Engineer: How does a small helical binder cover a surface where greasy side chains lie among charged groups and exposed loop backbone? That is the problem at this site on a thioredoxin-related protein from Campylobacter fetus.

The target sequence: MRKSIISRLLMFFVFATNMFAFEKPIFLLLYTDTCPHCQSFLNNTMSDISVKNILSNFEVEAINVNKQQYVPYDIDFTGTVPSIHLLDSNHVQMANTLTGNIPAQELVPALNKFLNLYSQYRSSVK

The starting minibinder: QILSPSEQAERAYEVMKSLYDQFLKLANPEQAETLDSLFERYVKAYKEGDREEAKKLRRELWNEFFKIQDN

Predicted structure:
């Protein structure tokens, strides 16, 4: 009986602390159909299990810049694709743009550094 | 929702101000001087509507935040 109650309280406490978690940041990918680096990035890096795991902390968005009339956000896009923009929940860019066919072993640490910065930001918003 | 250009600039300023305040607490004295200089120039560019200079200074501020994060 006591072990069951403690187990339920621990599960509730973990759930309650997760309920105070901040809104997820946005991982925005800009790409084109005719970009070989974009195909490699989508097929290899974005398929990597470590990348998928860390991206579960993000809302993931993708825009094919050849098929959209314009990018509707004020982001630091230089025209080079693939282009990765790390945004807050209101689509405000919060870190340097990442460009090119970035391998998973480089992307995961970069996303971890961003999530730490995002945590600092969200801890100051009241 | 899509923010107007002025609303996006204001939101970007609010984000940068919040990060600046937080990272200033973590910075060593040399880093704090760098942050203060960059942020002052960023605020000036933002208030003057110099969008490209504001973007450049945001890049420099982000680089400095990541350095301080590595302290």
């Amino acid at each position: 009986m006591r072990k069951s109650i403690i187990s339920r309280l621990l599960m509730f406490f973990v759930f309650a602390t997760n309920m105070f978690a901040f809104e997820k940041p946005i991982f925005l990918l800009l790409y084109t159909d005719t970009c070989p680096h974009c195909q490699s990035f989508l097929n290899n890096t974005m398929s990597d299990i470590s990348v998928k795991n860390i991206l579960s902390n993000f809302e993931v968005e993708a825009i094919n810049v050849n098929k959209q009339q314009y990018v509707p956000y004020d982001i630091d896009f230089t025209g080079t694709v693939p282009s990765i923009h790390l945004l807050d929940s209101n689509h405000v860019q919060m870190a340097n743009t990442l460009t090119g066919n970035i391998p998973a072993q480089e992307l995961v640490p970069a996303l971890n550094k961003f999530l730490n910065l995002y945590s600092q930001y969200r801890s100051s918003v009241k | 929702q899509i923010l107007s250009p002025s609303e996006q600039a204001e939101r970007a300023y609010e984000v940068m101000k919040s990060l600046y305040d937080q990272f200033l607490k973590l910075a060593n004295p040399e880093q704090a001087e760098t942050l203060d200089s960059l942020f002052e120039r960023y605020v000036k560019a933002y208030k003057e509507g110099d969008r490209e200079e504001a973007k450049k200074l945001r890049r420099e501020l982000w680089n400095e935040f990541f350095k301080i994060q590595d302290n």

Analyst: Every structure and outcome here is a computed prediction, with no experimental measurement behind it. The binder's first and third helices meet a hydrophobic patch formed by the target's Met94, Ala95, Leu117 and Tyr121, flanked by its Asp74, Asp76, Asn96 and Lys113. Each variant is compared with the template, the best design so far.

Engineer: In the binder's third helix, Asn63 hydrogen-bonds to target Asn96. What does N63S do?

Analyst: It ranks better and becomes the template. Serine keeps that bond, and binder Arg59 gains a backbone hydrogen bond to Asn96. The shorter side chain may let the helix settle closer.

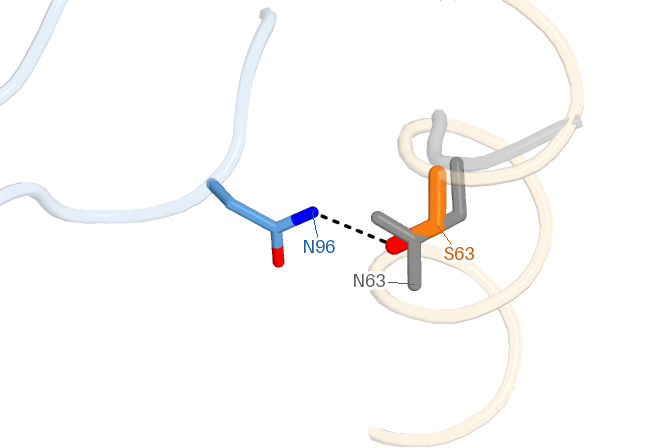
N63S, with the old side chain in gray, the new one in orange and target Asn96 in blue. These views use one predicted model apiece and draw its polar contacts as dashes; the text follows the consensus of the predictions, so the two can differ.

Engineer: On that helix, Trp62 lies against target residues Gln93 through Asn96 and hydrogen-bonds to the Met94 backbone, while Gln69 bonds to the backbone of target Lys113. What about W62L/Q69L?

Analyst: The pair is predicted to be helpful, and both carry forward. Leu62 touches target Met94 and Ala95, and Leu69 touches Lys113 and Leu117. Nonpolar packing probably suits this patch, though neither substitution can be credited alone.

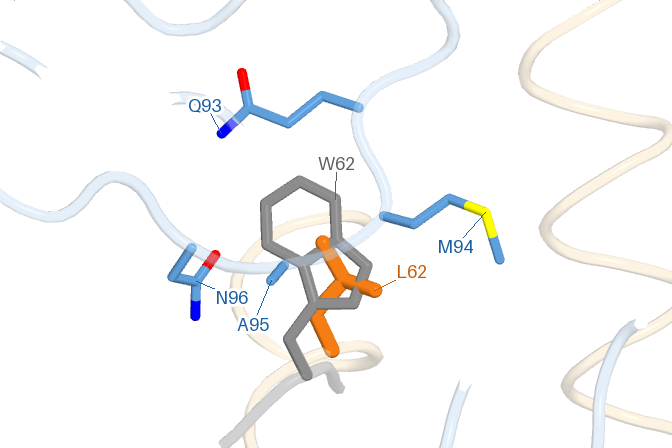
W62L beside target Gln93, Met94, Ala95 and Asn96.

Engineer: In the first helix, Leu19 contacts target Met94, Leu117 and Tyr121, while Gln22 bonds to target Gln120 and touches Ser124. How does L19V/Q22K fare?

Analyst: It ranks far worse and is dropped. No reliable binding arrangement emerges. Valine may be too short to fill the patch, but the lysine could also be responsible.

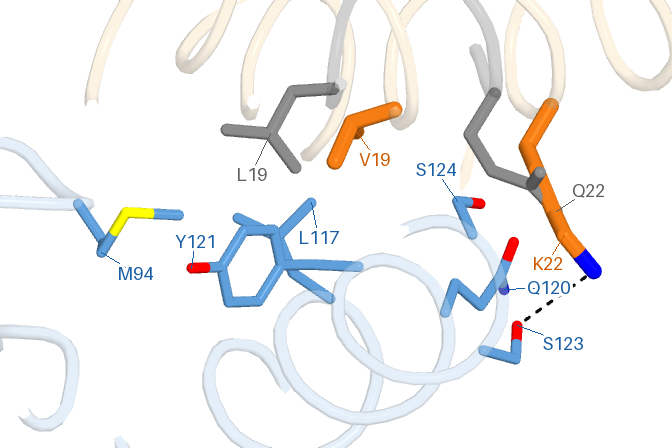
L19V/Q22K with target Met94, Leu117, Gln120, Tyr121 and Ser124.

Engineer: Binder Arg59 has a salt bridge to target Asp76 besides its backbone bond to Asn96. What happens with R59H?

Analyst: It is computed to be strongly unfavorable, so arginine stays. Histidine adds contacts with Asn96 but loses Asp76. Shorter and mostly neutral, it probably cannot replace that charge pairing.

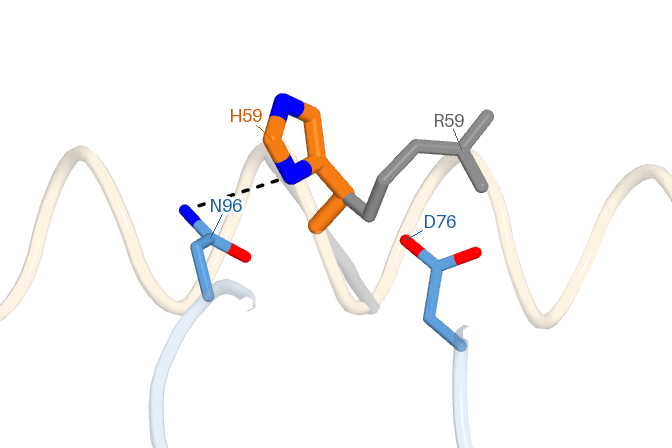
R59H with target Asp76 and Asn96.

Engineer: Pro5, early in the binder's first helix, has no lasting contact with the target. And P5K?

Analyst: It outperforms the template in silico and is kept. Lysine makes no consistent contact either, so the interface does not explain the gain.

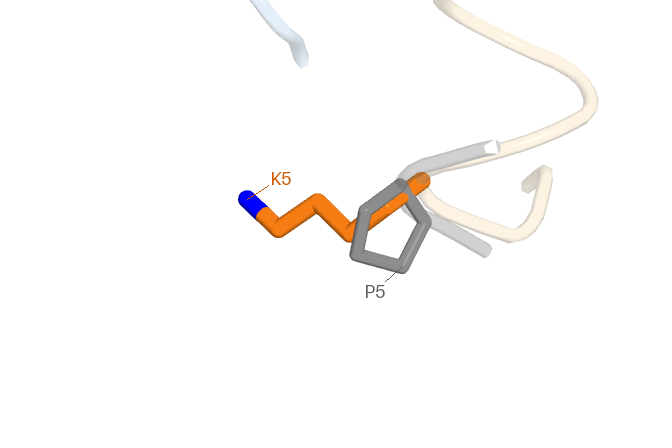
P5K, with no target residue near enough to draw.

Engineer: Binder Asp70 forms a salt bridge with target Lys113. What does D70Q do?

Analyst: It is predicted to destabilize the complex severely, and aspartate stays. The binder's placement becomes uncertain, suggesting that a neutral amide cannot stand in for the negative charge.

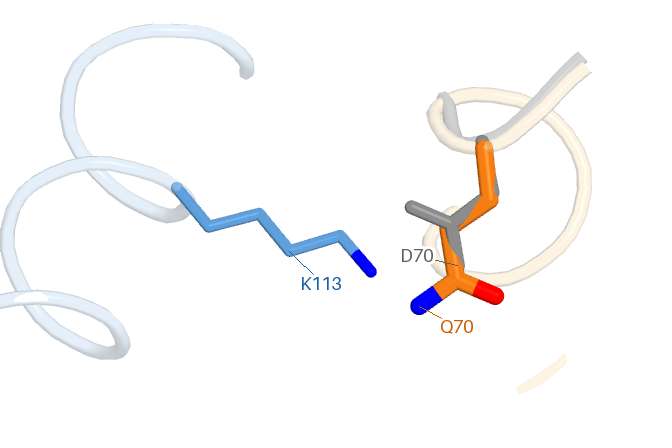
D70Q overlaid on the earlier pose, beside target Lys113.

Engineer: Binder Ser18 rests against target Tyr121 and hydrogen-bonds to Ser124. How about S18F?

Analyst: That variant underperforms badly in silico and is discarded. Phenylalanine touches both residues but loses the hydrogen bond, and binder Ile2 loses contact with target Pro72. The ring may be too bulky here.

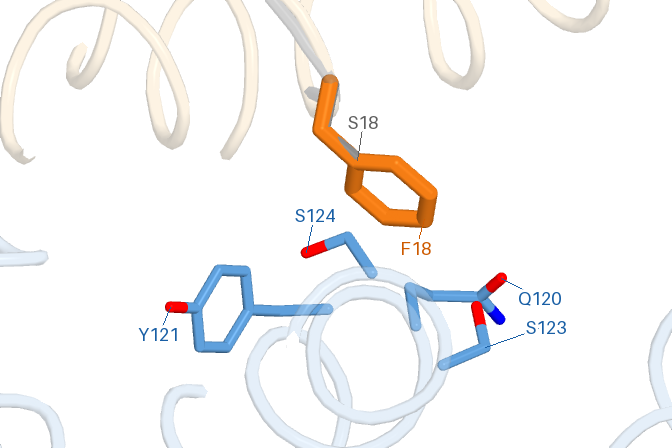
S18F near target Gln120, Tyr121 and Ser124, with the old binder overlaid on the new pose.

Engineer: Asp36, in the binder's second helix, has no regular target partner. What comes of D36N?

Analyst: It is predicted to be harmless but no improvement, so the template stands. Asparagine also finds no partner, which may be why the charge matters little.

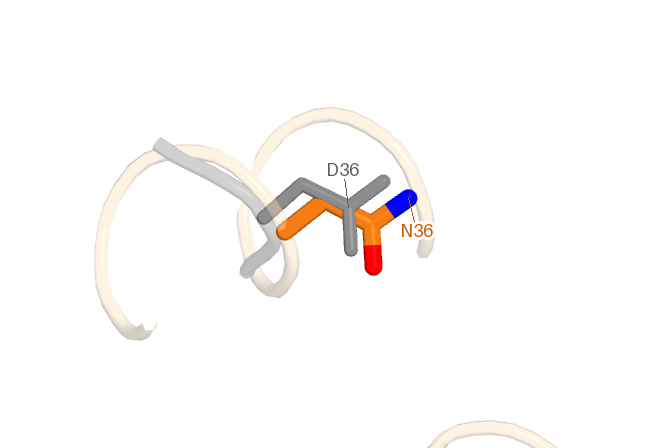
D36N, with no target residue within drawing range.

Engineer: Binder Leu19 and Leu62 share target Met94, the former also reaching Leu117 and Tyr121, the latter Ala95. What about L19Y/L62M?

Analyst: It ranks far worse, and both leucines remain. There is no dependable pose to inspect. Tyrosine might crowd the patch, but its effect cannot be separated from methionine's.

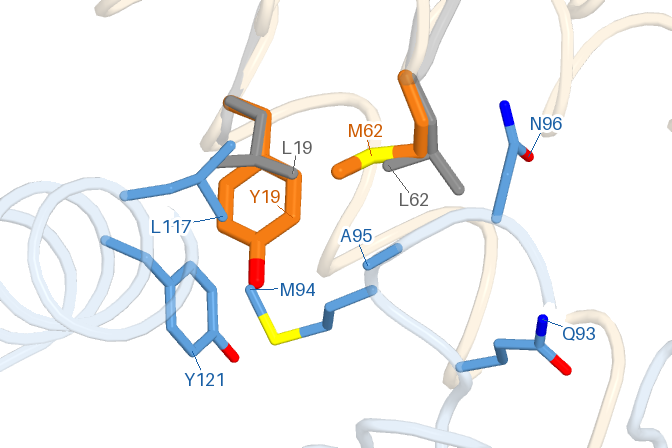
L19Y/L62M overlaid on the earlier pose, with target Met94, Ala95, Leu117 and Tyr121.

Engineer: Binder Phe23 touches target Leu117 and Gln120, and binder Leu69 touches Lys113, Asn116 and Leu117. How does F23S/L69F do?

Analyst: It is predicted to be very harmful and is dropped. The binder has no clear placement. Serine may uncover Leu117, phenylalanine may fit poorly beside it, or both.

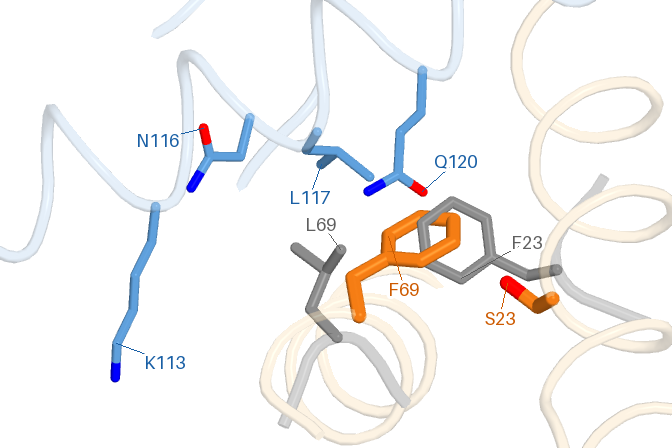
F23S/L69F with target Lys113, Asn116, Leu117 and Gln120.

Engineer: Leu3, in the binder's opening loop, has no steady partner, while Gln22 now bonds to the backbone of target Gln120 and touches Ser124. What about L3P/Q22I?

Analyst: The pair is computed to be favorable and joins the template. Pro3 still lacks a partner, and Ile22 meets Ser124 without the bond to Gln120. Proline may stiffen the loop or isoleucine may pack better, but the contacts do not settle it.

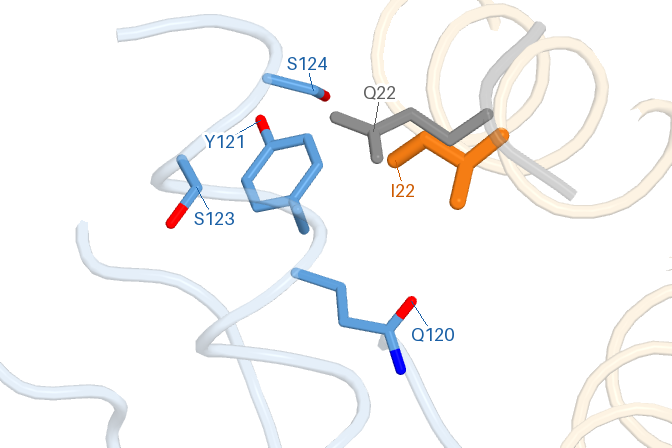
Q22I with target Gln120, Tyr121, Ser123 and Ser124.

Engineer: Binder Leu62 now sits against target Met94, Ala95 and Asn96. What does L62Y give?

Analyst: It ranks worse, so leucine stays. Tyrosine keeps those contacts and even adds a hydrogen bond to the backbone of target Gln93. Together with the earlier replacement of tryptophan, this suggests that a compact aliphatic group fits better than a ring.

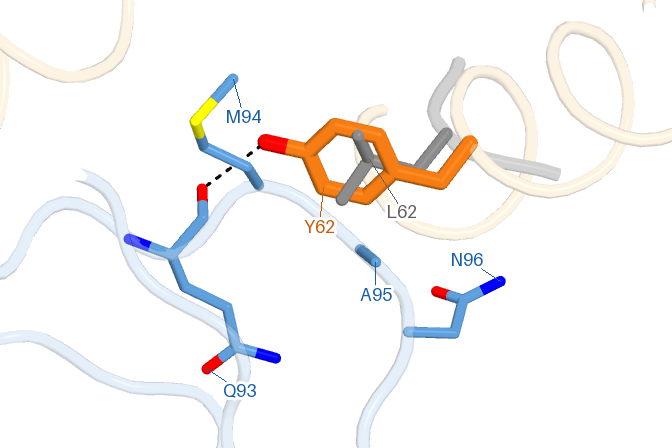
L62Y beside target Gln93, Met94, Ala95 and Asn96.

Engineer: Arg11, in the first helix, only grazes target Asn90 and Val92. And R11N?

Analyst: The ranking is essentially unchanged, and the template keeps arginine. Asparagine brushes the same residues, so this position probably contributes little.

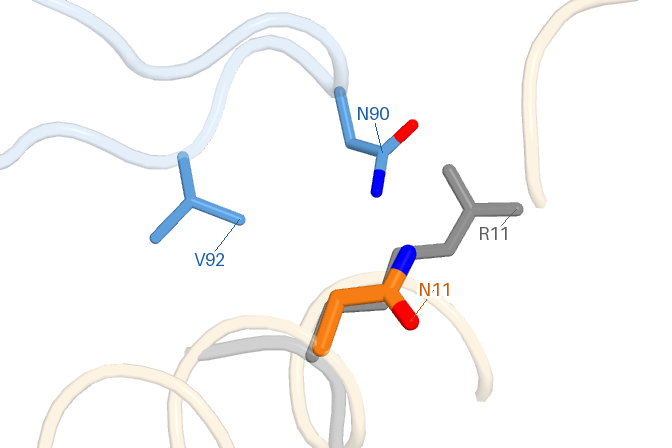
R11N with target Asn90 and Val92.

Engineer: Ile2, in the binder's opening loop, leans on target Tyr70 and Pro72. What happens with I2P?

Analyst: It is computed to be neutral and is not adopted. Proline keeps only a faint contact with Tyr70, so that packing seems dispensable.

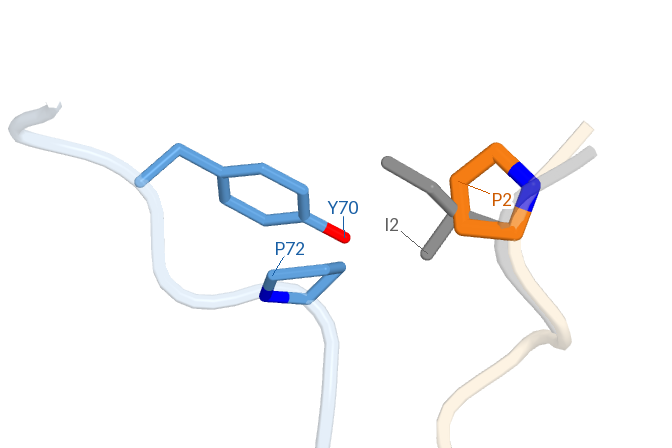
I2P with target Tyr70 and Pro72.

Engineer: In the first helix, Gln8 touches target Asp74 and bonds to its backbone, while Ser18 touches target Tyr121. How does Q8M/S18V fare?

Analyst: It underperforms heavily in silico and is set aside. No trustworthy pose results. Methionine lacks glutamine's hydrogen-bonding amide, and branched valine may fit poorly at 18, so either could contribute.

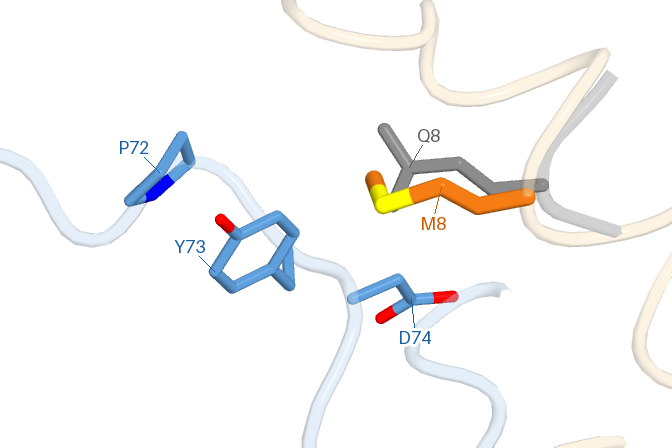
Q8M overlaid on the earlier pose, with target Pro72, Tyr73 and Asp74.

Engineer: Binder Arg59 pairs with target Asp76, and both its backbone and Ser63 bond to target Asn96. What about R59N/S63F?

Analyst: The pair is predicted to destabilize the complex greatly, and neither is kept. The binder shifts, neither new residue holds a target contact, and binder Lys55 loses Asp76 too. Removing neighboring polar anchors probably releases this stretch of helix.

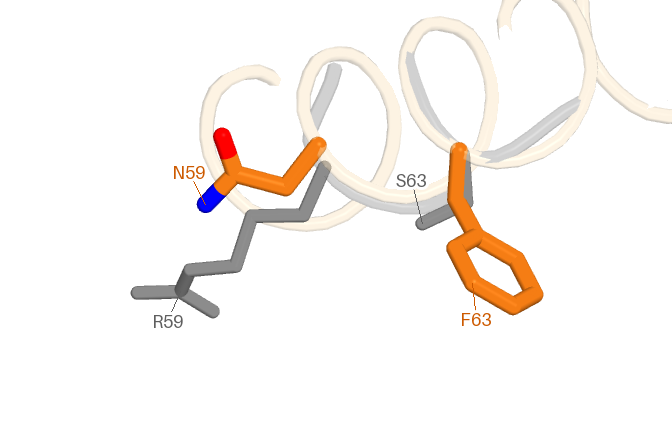
R59N/S63F, with the old binder overlaid on the new pose and no target residue close enough to draw.

Engineer: Binder Ser18 contacts target Tyr121, and Arg58, in the third helix, just skims target Asp74. What does S18M/R58N do?

Analyst: It ranks far worse, leaving the template unchanged. The docking is too uncertain to read. Trouble with a larger, nonpolar residue at 18 would fit the other variants there, though losing Arg58 may also matter.

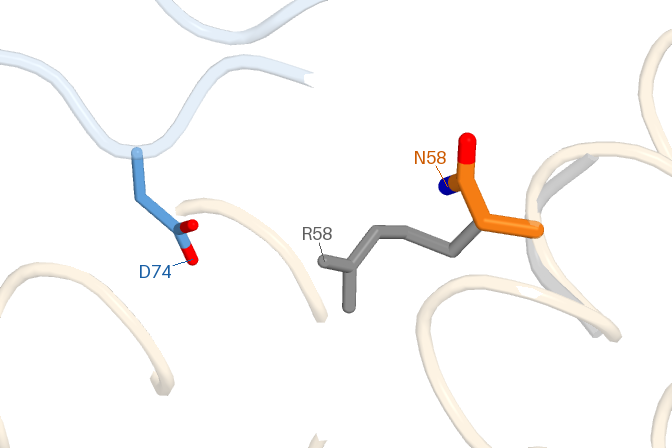
R58N overlaid on the earlier pose, beside target Asp74.

Engineer: Which design is best overall?

Analyst: The one carrying L3P/P5K/Q22I/W62L/N63S/Q69L. It ranks far better than the start, and its interface is predicted with confidence.

Its sequence: QIPSKSEQAERAYEVMKSLYDIFLKLANPEQAETLDSLFERYVKAYKEGDREEAKKLRRELLSEFFKILDN

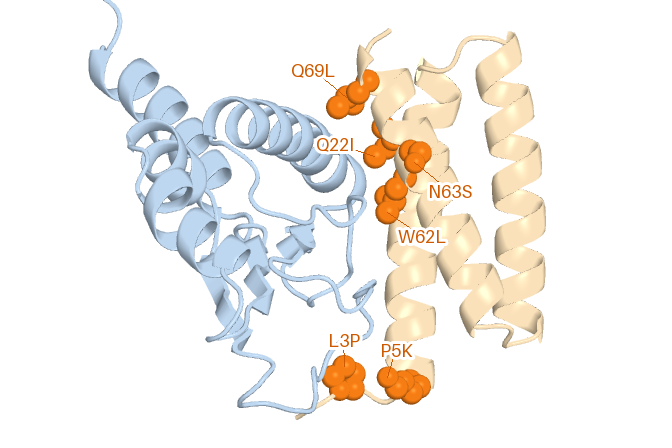
The final complex, with the target pale blue, the binder pale orange and the side chains changed from the start as orange spheres.

Engineer: So what does this target want from a binder?

Analyst: The predictions favor a nonpolar center with polar anchors around it. Binder Val15, Leu19, Phe23, Leu62, Phe66 and Leu69 cover the target's Met94, Ala95, Leu117 and Tyr121, with Ile22 alongside on target Ser124. Val15 and Phe66 are never varied, and positions 19, 22, 23 and 69 change only in pairs, so their individual needs are less certain.

Around that center, they favor positive Arg59 facing target Asp76, negative Asp70 facing target Lys113, a small hydrogen-bonding Ser63 at target Asn96, and a small Ser18 against target Tyr121. They argue against neutralizing either salt bridge, adding bulk at 18 or placing an aromatic ring at 62, even when the replacement offers new contacts.